User: The target is a DUF4754 family protein from Enterobacterales: MNRPYMQLINDLLERYNFAIYEKGLNYEPIAAESLIQGLKGLQQTAFFASDSDAYKEISHLLSCIEDGYLFMPYDITLAA

The starting nanobody, numbered sequentially along its chain, is: EVQLVESGGGLVQPGGSLRLSCAASGFTFSSYIMGWFRQAPGQEREFVALISKSGKNADYSDSAKGRFTISRDNAKNTVYLQMNSLKPEDTGVYFCAAKAGPFTTRNAAYYDYWGQGTQVTVSS

The two are predicted to dock like this:
Amino acid sequence: MNRPYMQLINDLLERYNFAIYEKGLNYEPIAAESLIQGLKGLQQTAFFASDSDAYKEISHLLSCIEDGYLFMPYDITLAA
Amino acid sequence: EVQLVESGGGLVQPGGSLRLSCAASGFTFSSYIMGWFRQAPGQEREFVALISKSGKNADYSDSAKGRFTISRDNAKNTVYLQMNSLKPEDTGVYFCAAKAGPFTTRNAAYYDYWGQGTQVTVSS
């Protein structure tokens, strides 16, 4: 995948984590929707740019997210 | 009202098997990651197994790998835990739990809904 796409994806994932850290576990559905919409936007950008490697990798990520089988790179424990 | 109701616990000898069930209601079952956790007396609740929304993917604790199998039937709103080769250290209360959202975790704090638990006792 192109380096700018990887950086944008990581930025979206970090924003998801920080939103939950800042606002708590009850915000997770809202943070998740923002993440999914951001990834769909990047997927469409990759499609129009004919960047098939980026498109495939973003599509796989969305598939994992849709099934709820994606582990975060680090385990952030929110205050219980 | 969300409800998770575990069943299938009991007393079994070492080496034996049990099949736990968890019947879910009050939410869209197929949109939730499901997990099993257990708690022995005097111990903290620990992760046992989890299963993705479709049931295609599962993750197990080190102690469960090779002996336990999690599965789900989204048409029946039920998640199962098949426990084989049971050991005394498997004794405890087993809880069914449900998590919304896209990310998988073994961390109990992220799970939204919990059952009352079912007792599993492995003793000679």

Model: Every structure and binding outcome here is a computed prediction, not a measurement.

User: What happens with serine in place of Lys53, in the nanobody's CDR2?

Model: The mutant ranks lower than the start, which remains the working design. Lys53 hydrogen-bonds to the backbone of target Glu66, lies against Asp67 and Gly68, and bonds to Asp67 through its own backbone. The mutant cannot be placed reliably, but serine is plausibly too short to match the lysine's reach.

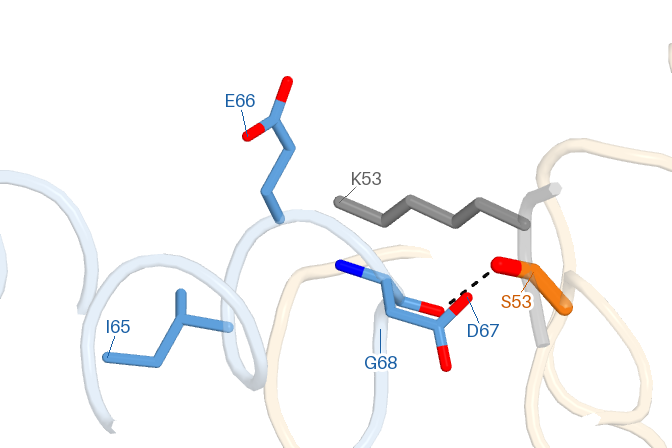
Serine in place of Lys53 near target Glu66, Asp67 and Gly68, with the old side chain gray, the new one orange and target residues blue. In every panel, a dashed line is a polar contact in that particular model; the discussion ignores those that don't recur across predictions.

User: What about phenylalanine in place of Asn57 in CDR2, with isoleucine in place of Phe103 in CDR3?

Model: The calculation disfavors the pair. Asn57 hydrogen-bonds to target Asp67 and touches Tyr69, while Phe103 sits among target Leu13, Tyr16, Leu35, Leu70 and Met72. No dependable complex emerges for the mutant. Losing either the polar bond or the ring in that hydrophobic patch could be responsible.

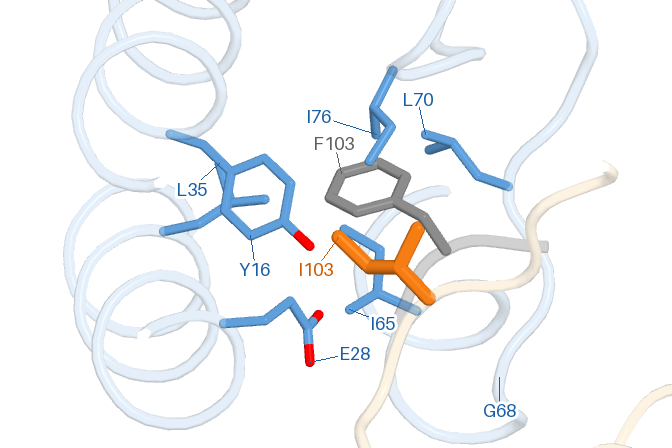
Isoleucine in place of Phe103, with target Tyr16, Leu35 and Leu70.

User: And tryptophan in place of Asp59, in CDR2?

Model: It is a poorer predicted binder. Asp59 rests against target Phe71, and with tryptophan the nanobody's position becomes uncertain. An aromatic partner for Phe71 sounds attractive, but there may be no room for one so large.

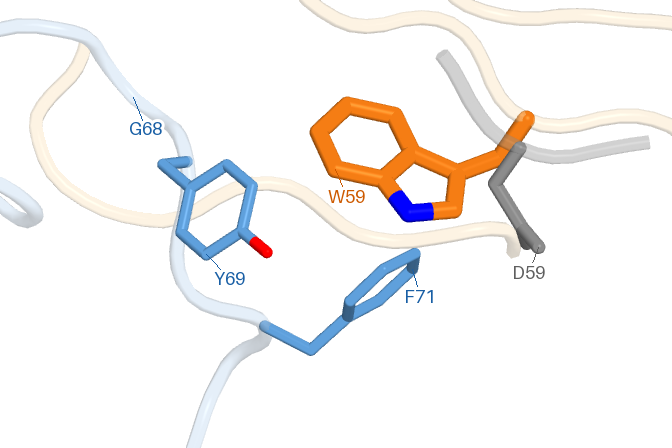
Tryptophan in place of Asp59, with target Tyr69 and Phe71.

User: How does tyrosine in place of Pro102, in CDR3, fare?

Model: It ranks higher and becomes the working design. Proline touches target Ala32 and Ile65. Tyrosine keeps both, reaches Glu28 and Ile36, and hydrogen-bonds to Glu28 through its backbone. The gain may come from covering more of the target's helical surface and supplying a backbone NH, which proline lacks. Nearby, binder Phe103 trades target Leu35 for Leu25 and Glu28, and binder Thr104 loses its side-chain bonds to the backbone of target Gly68 and Leu70.

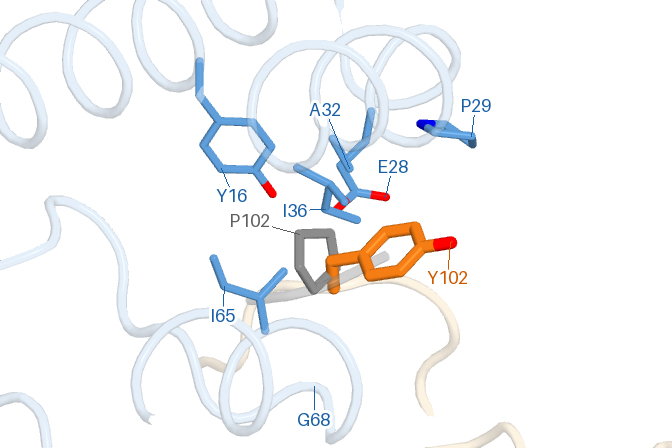
Tyrosine in place of Pro102, with target Glu28, Ala32, Ile36 and Ile65.

User: What if CDR3 has aspartate in place of Gly101 and serine in place of Thr104?

Model: That mutant ranks below the working design. Gly101 only grazes target Glu28 and Gly68, whereas aspartate presses a negative charge against Glu28. Ser104 keeps threonine's contact with target Phe71 and backbone bond to Leu70, and adds bonds to Gly68, but loses Tyr69. Charge repulsion is a reasonable suspect, though the two mutations are not separated.

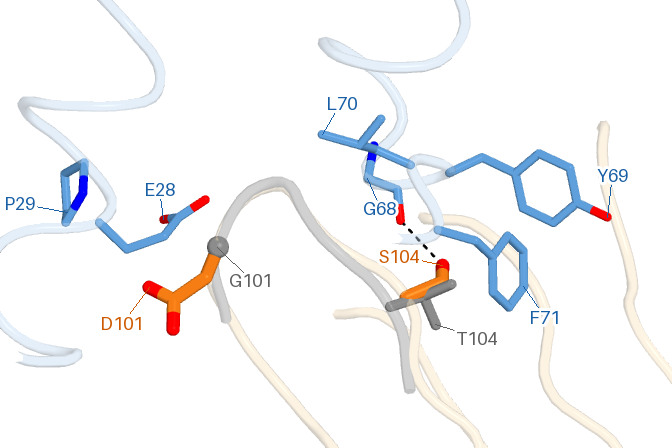
Aspartate in place of Gly101 and serine in place of Thr104, with target Glu28, Gly68, Leu70 and Phe71.

User: What does aspartate in place of Ser54, in CDR2, do?

Model: The calculation strongly disfavors it. Ser54 hydrogen-bonds to target Asp67 through both its hydroxyl and its backbone. The mutant has no trustworthy docking arrangement, probably because a hydrogen-bond donor gives way to a carboxylate that would face another carboxylate.

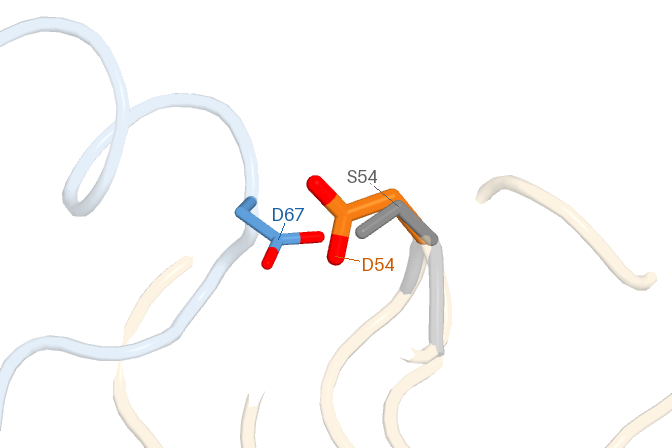
Aspartate in place of Ser54, laid onto the earlier design's pose beside target Asp67.

User: How about leucine in place of Thr104 and asparagine in place of Asp112, both in CDR3?

Model: This is a far better predicted binder, and both mutations join Tyr102 in the working design. Thr104 contacts target Tyr69 and Phe71 and pairs its backbone with Leu70. Leucine nestles against Gly68, Leu70 and Phe71, and the backbone pairing extends to Met72.

The nanobody also shifts. Its Lys99 gains a salt bridge to target Glu28, its Asn57 bonds to the backbone of Gly68, its Ser52 moves from Asp67 to Gly68, and its Ile33 leaves Gly68. Residue 112 has no lasting target contact in either form, so leucine's fit against this largely nonpolar loop is the likelier cause, but no mutant isolates it.

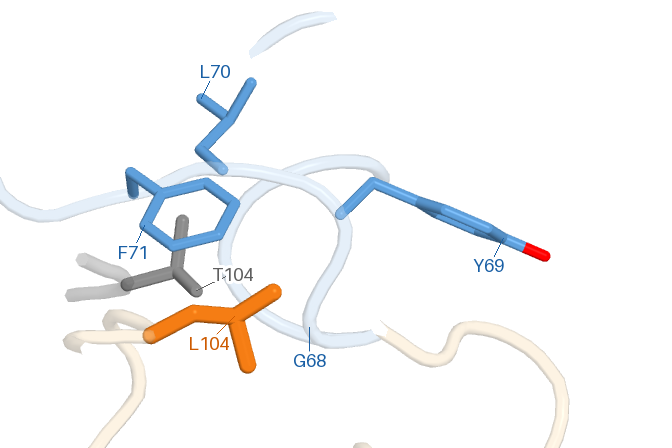
Leucine in place of Thr104, with target Gly68, Tyr69, Leu70 and Phe71.

User: What comes of arginine in place of Tyr110, in CDR3?

Model: It ranks far lower. Tyr110 lies against target Leu25, Glu28 and Met72. Arginine keeps Leu25 and Met72, forms a salt bridge with Asp75, and touches Ile76 while bonding to its backbone. Binder Lys56 and Asn112 also gain polar links, to target Asp67 and Asn26 respectively. However, position 110 leaves Glu28, binder Tyr102 loses its packing against Glu33, and binder Phe103 loses Ala32. The close fit of the aromatic rings seems to matter more than the added polar contacts.

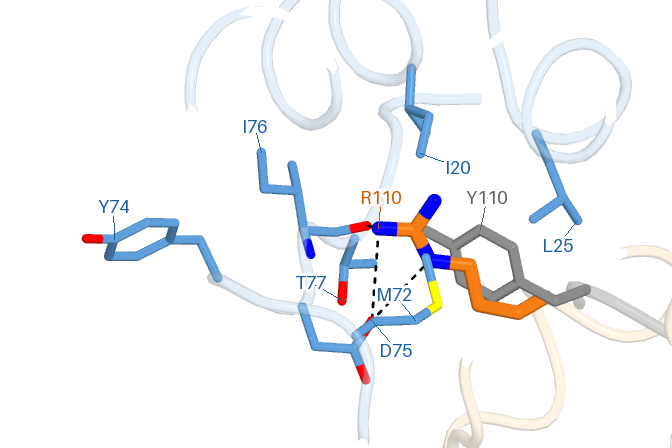
Arginine in place of Tyr110, with target Leu25, Met72, Asp75 and Ile76.

User: And leucine in place of Phe103, together with glycine in place of Tyr110?

Model: The result is a much poorer predicted binder. In the working design, Phe103 is surrounded by target Tyr16, Ala32, Leu35, Ile65 and the stretch from Leu70 to Pro73. Leucine contacts only Glu28, and Gly110 merely brushes Leu25. The nanobody moves, with its Ser52 and Lys53 bonding to target Asp67 and its Asn57 letting go of Gly68 and Tyr69. Removing both rings probably strips away much of the hydrophobic core of the interface.

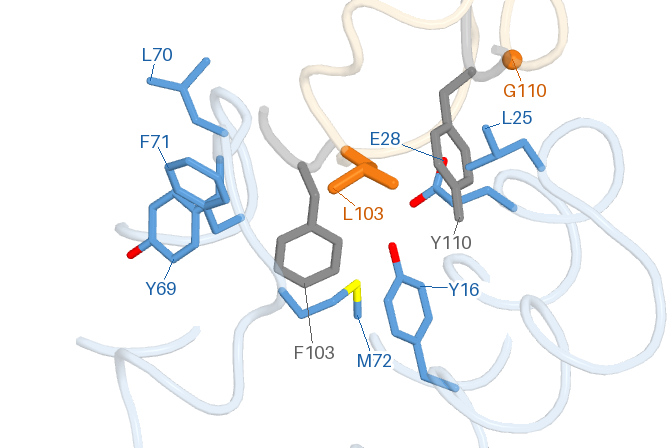
Leucine in place of Phe103 and glycine in place of Tyr110, with target Tyr16, Leu25, Glu28 and Met72.

User: Suppose leucine in place of Phe103 comes with serine in place of Lys56, in CDR2?

Model: That pair is heavily disfavored too, and no convincing complex is predicted. Lys56 makes only glancing contact with target Tyr69, so the loss of Phe103 from its pocket is the more plausible cause, although a contribution from Ser56 cannot be excluded.

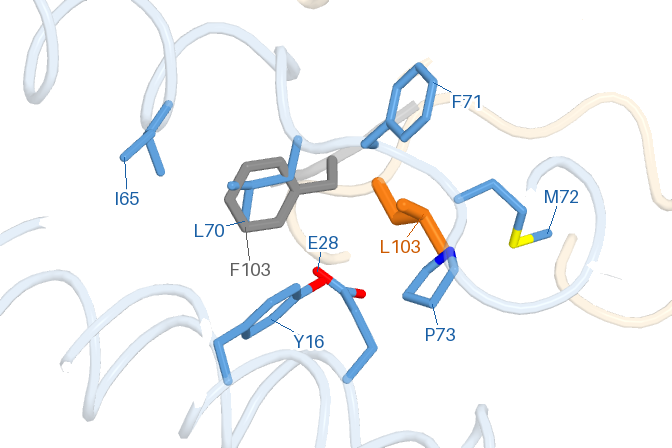
Leucine in place of Phe103, with target Tyr16, Ile65, Leu70 and Met72.

User: What about lysine in place of Ser54 and aspartate in place of Tyr110?

Model: The mutant ranks lower. Ser54 now hardly reaches target Asp67, while lysine forms a salt bridge with it, as does binder Lys56. Asp110 still touches target Leu25 and Met72 but loses Glu28, and binder Thr105 loses its hydrogen bond to Asp75. A small acid probably suits this partly greasy, partly acidic surface poorly. The new salt bridges may offset some of that cost, but the pair cannot show it.

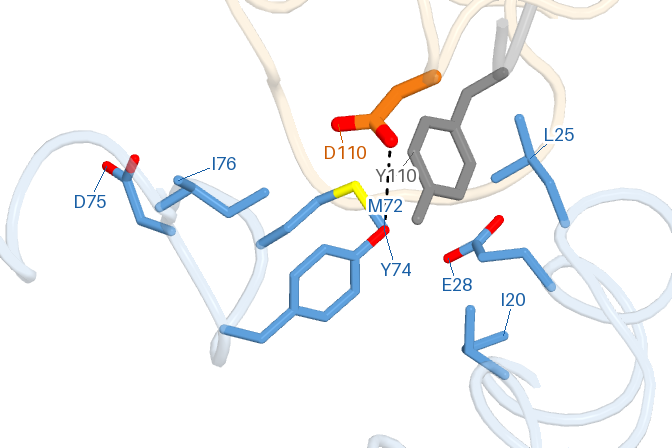
Aspartate in place of Tyr110, with target Leu25, Glu28, Met72 and Asp75.

User: How does asparagine in place of Asp59 compare?

Model: It ranks about level, and the working design keeps aspartate. Both side chains rest against target Phe71. Taken with the tryptophan mutant, this suggests that size matters more than charge here.

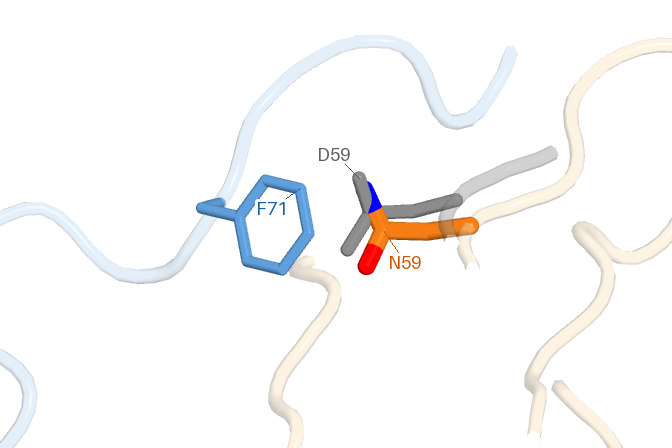
Asparagine in place of Asp59, beside target Phe71.

User: What happens with glycine in place of Lys99, in CDR3?

Model: Predicted binding is far poorer. Lys99 forms the salt bridge with target Glu28, and without it the nanobody's placement is unresolved. The missing charge pair is a likely reason, and glycine may also loosen the base of the loop.

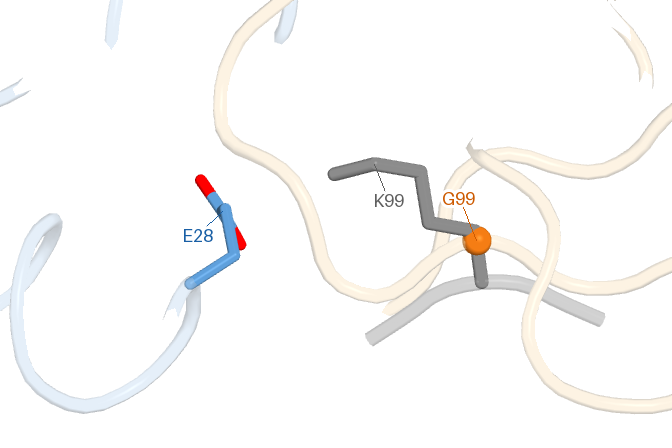
Glycine in place of Lys99, beside target Glu28.

User: And phenylalanine in place of Tyr102, with arginine in place of Tyr110?

Model: The calculation strongly disfavors this combination. Phe102 retains target Ile36, Ile65 and Glu66 but, lacking the hydroxyl, loses tyrosine's hydrogen bond and packing with Glu33. Arg110 again gives up target Glu28 and pairs with Asp75, binder Lys56 pairs with Asp67, and binder Phe103 loses Ala32. Since arginine alone already ranks far lower, the value of the hydroxyl remains unknown.

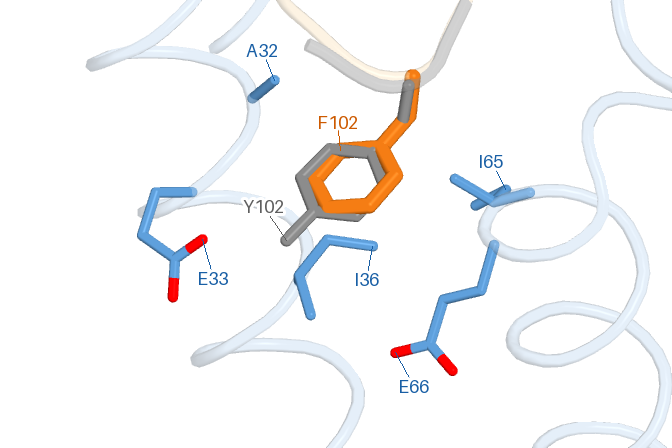
Phenylalanine in place of Tyr102, with target Glu33, Ile36, Ile65 and Glu66.

User: What does valine in place of Ala100, in CDR3, do?

Model: It ranks far below the working design. Alanine and valine both touch target Pro29, so the contacts do not explain the drop. One possibility is that a branched side chain strains the loop.

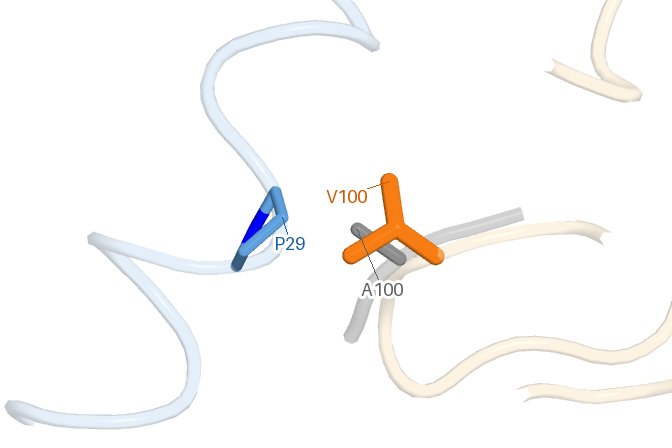
Valine in place of Ala100, beside target Pro29.

User: How about valine in place of Phe103?

Model: It is a far poorer predicted binder. Phenylalanine fills the pocket between the target's helices and its Leu70 to Pro73 loop, and with valine no reliable binding mode appears. This mutation stands alone, and it agrees with the paired isoleucine and leucine mutants: the pocket seems to need a large, flat ring as well as hydrophobicity.

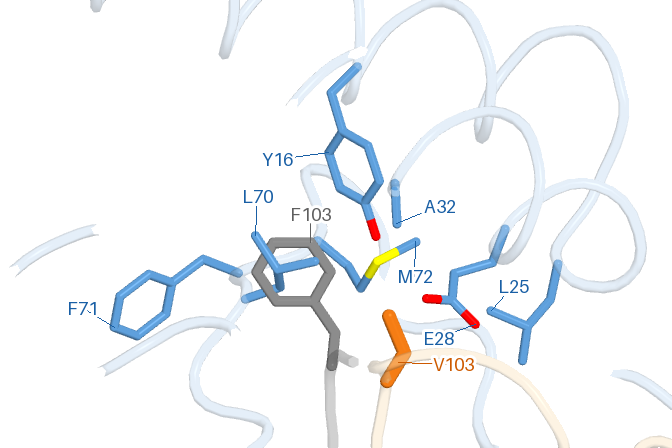
Valine in place of Phe103, with target Tyr16, Ala32, Leu70 and Met72.

User: Which design ranks highest overall, and what does this target want from a binder?

Model: The best has tyrosine in place of Pro102, leucine in place of Thr104 and asparagine in place of Asp112. It ranks far above the start, with a confidently predicted interface.

Its sequence is: EVQLVESGGGLVQPGGSLRLSCAASGFTFSSYIMGWFRQAPGQEREFVALISKSGKNADYSDSAKGRFTISRDNAKNTVYLQMNSLKPEDTGVYFCAAKAGYFLTRNAAYYNYWGQGTQVTVSS

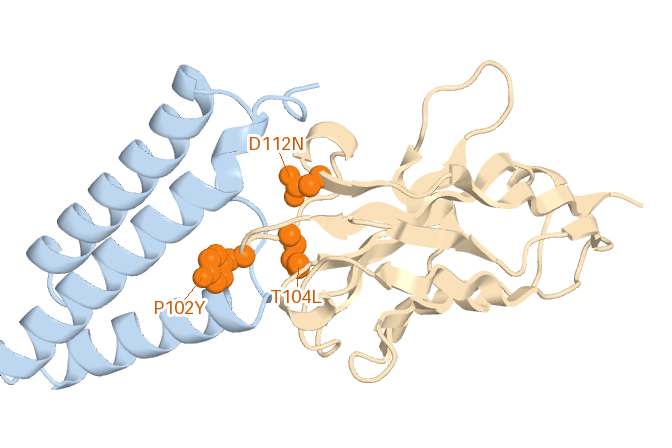
The whole final complex, with the target pale blue, the binder pale orange and side chains that differ from the start as orange spheres.

The predictions favor an interface carried mainly by CDR3. Phe103 fills the hydrophobic pocket, Tyr102 covers target Ile36 and Ile65 while bonding to Glu33, and Tyr110 lies over target Leu25 and Met72. Nonpolar Leu104 fits along the target's Leu70 to Met72 loop and pairs with its backbone. Around this core, the predictions favor a positive Lys99 opposite target Glu28 and a small Ala100 against Pro29. Binder Thr105 and Asn107 add hydrogen bonds to target Asp75, though neither is varied.

CDR2 supports the edge, with Ser52 and Asn57 at target Gly68, and Leu50 and a modestly sized aspartate or asparagine at position 59 against target Phe71.

The predictions argue against smaller aliphatic residues at binder position 103, replacing the ring at 110, extra bulk at 59 or 100, and trimming the lysines at 53 or 99. Acids facing target Asp67, and probably Glu28, are also disfavored. New salt bridges do not appear to make up for disturbed aromatic packing.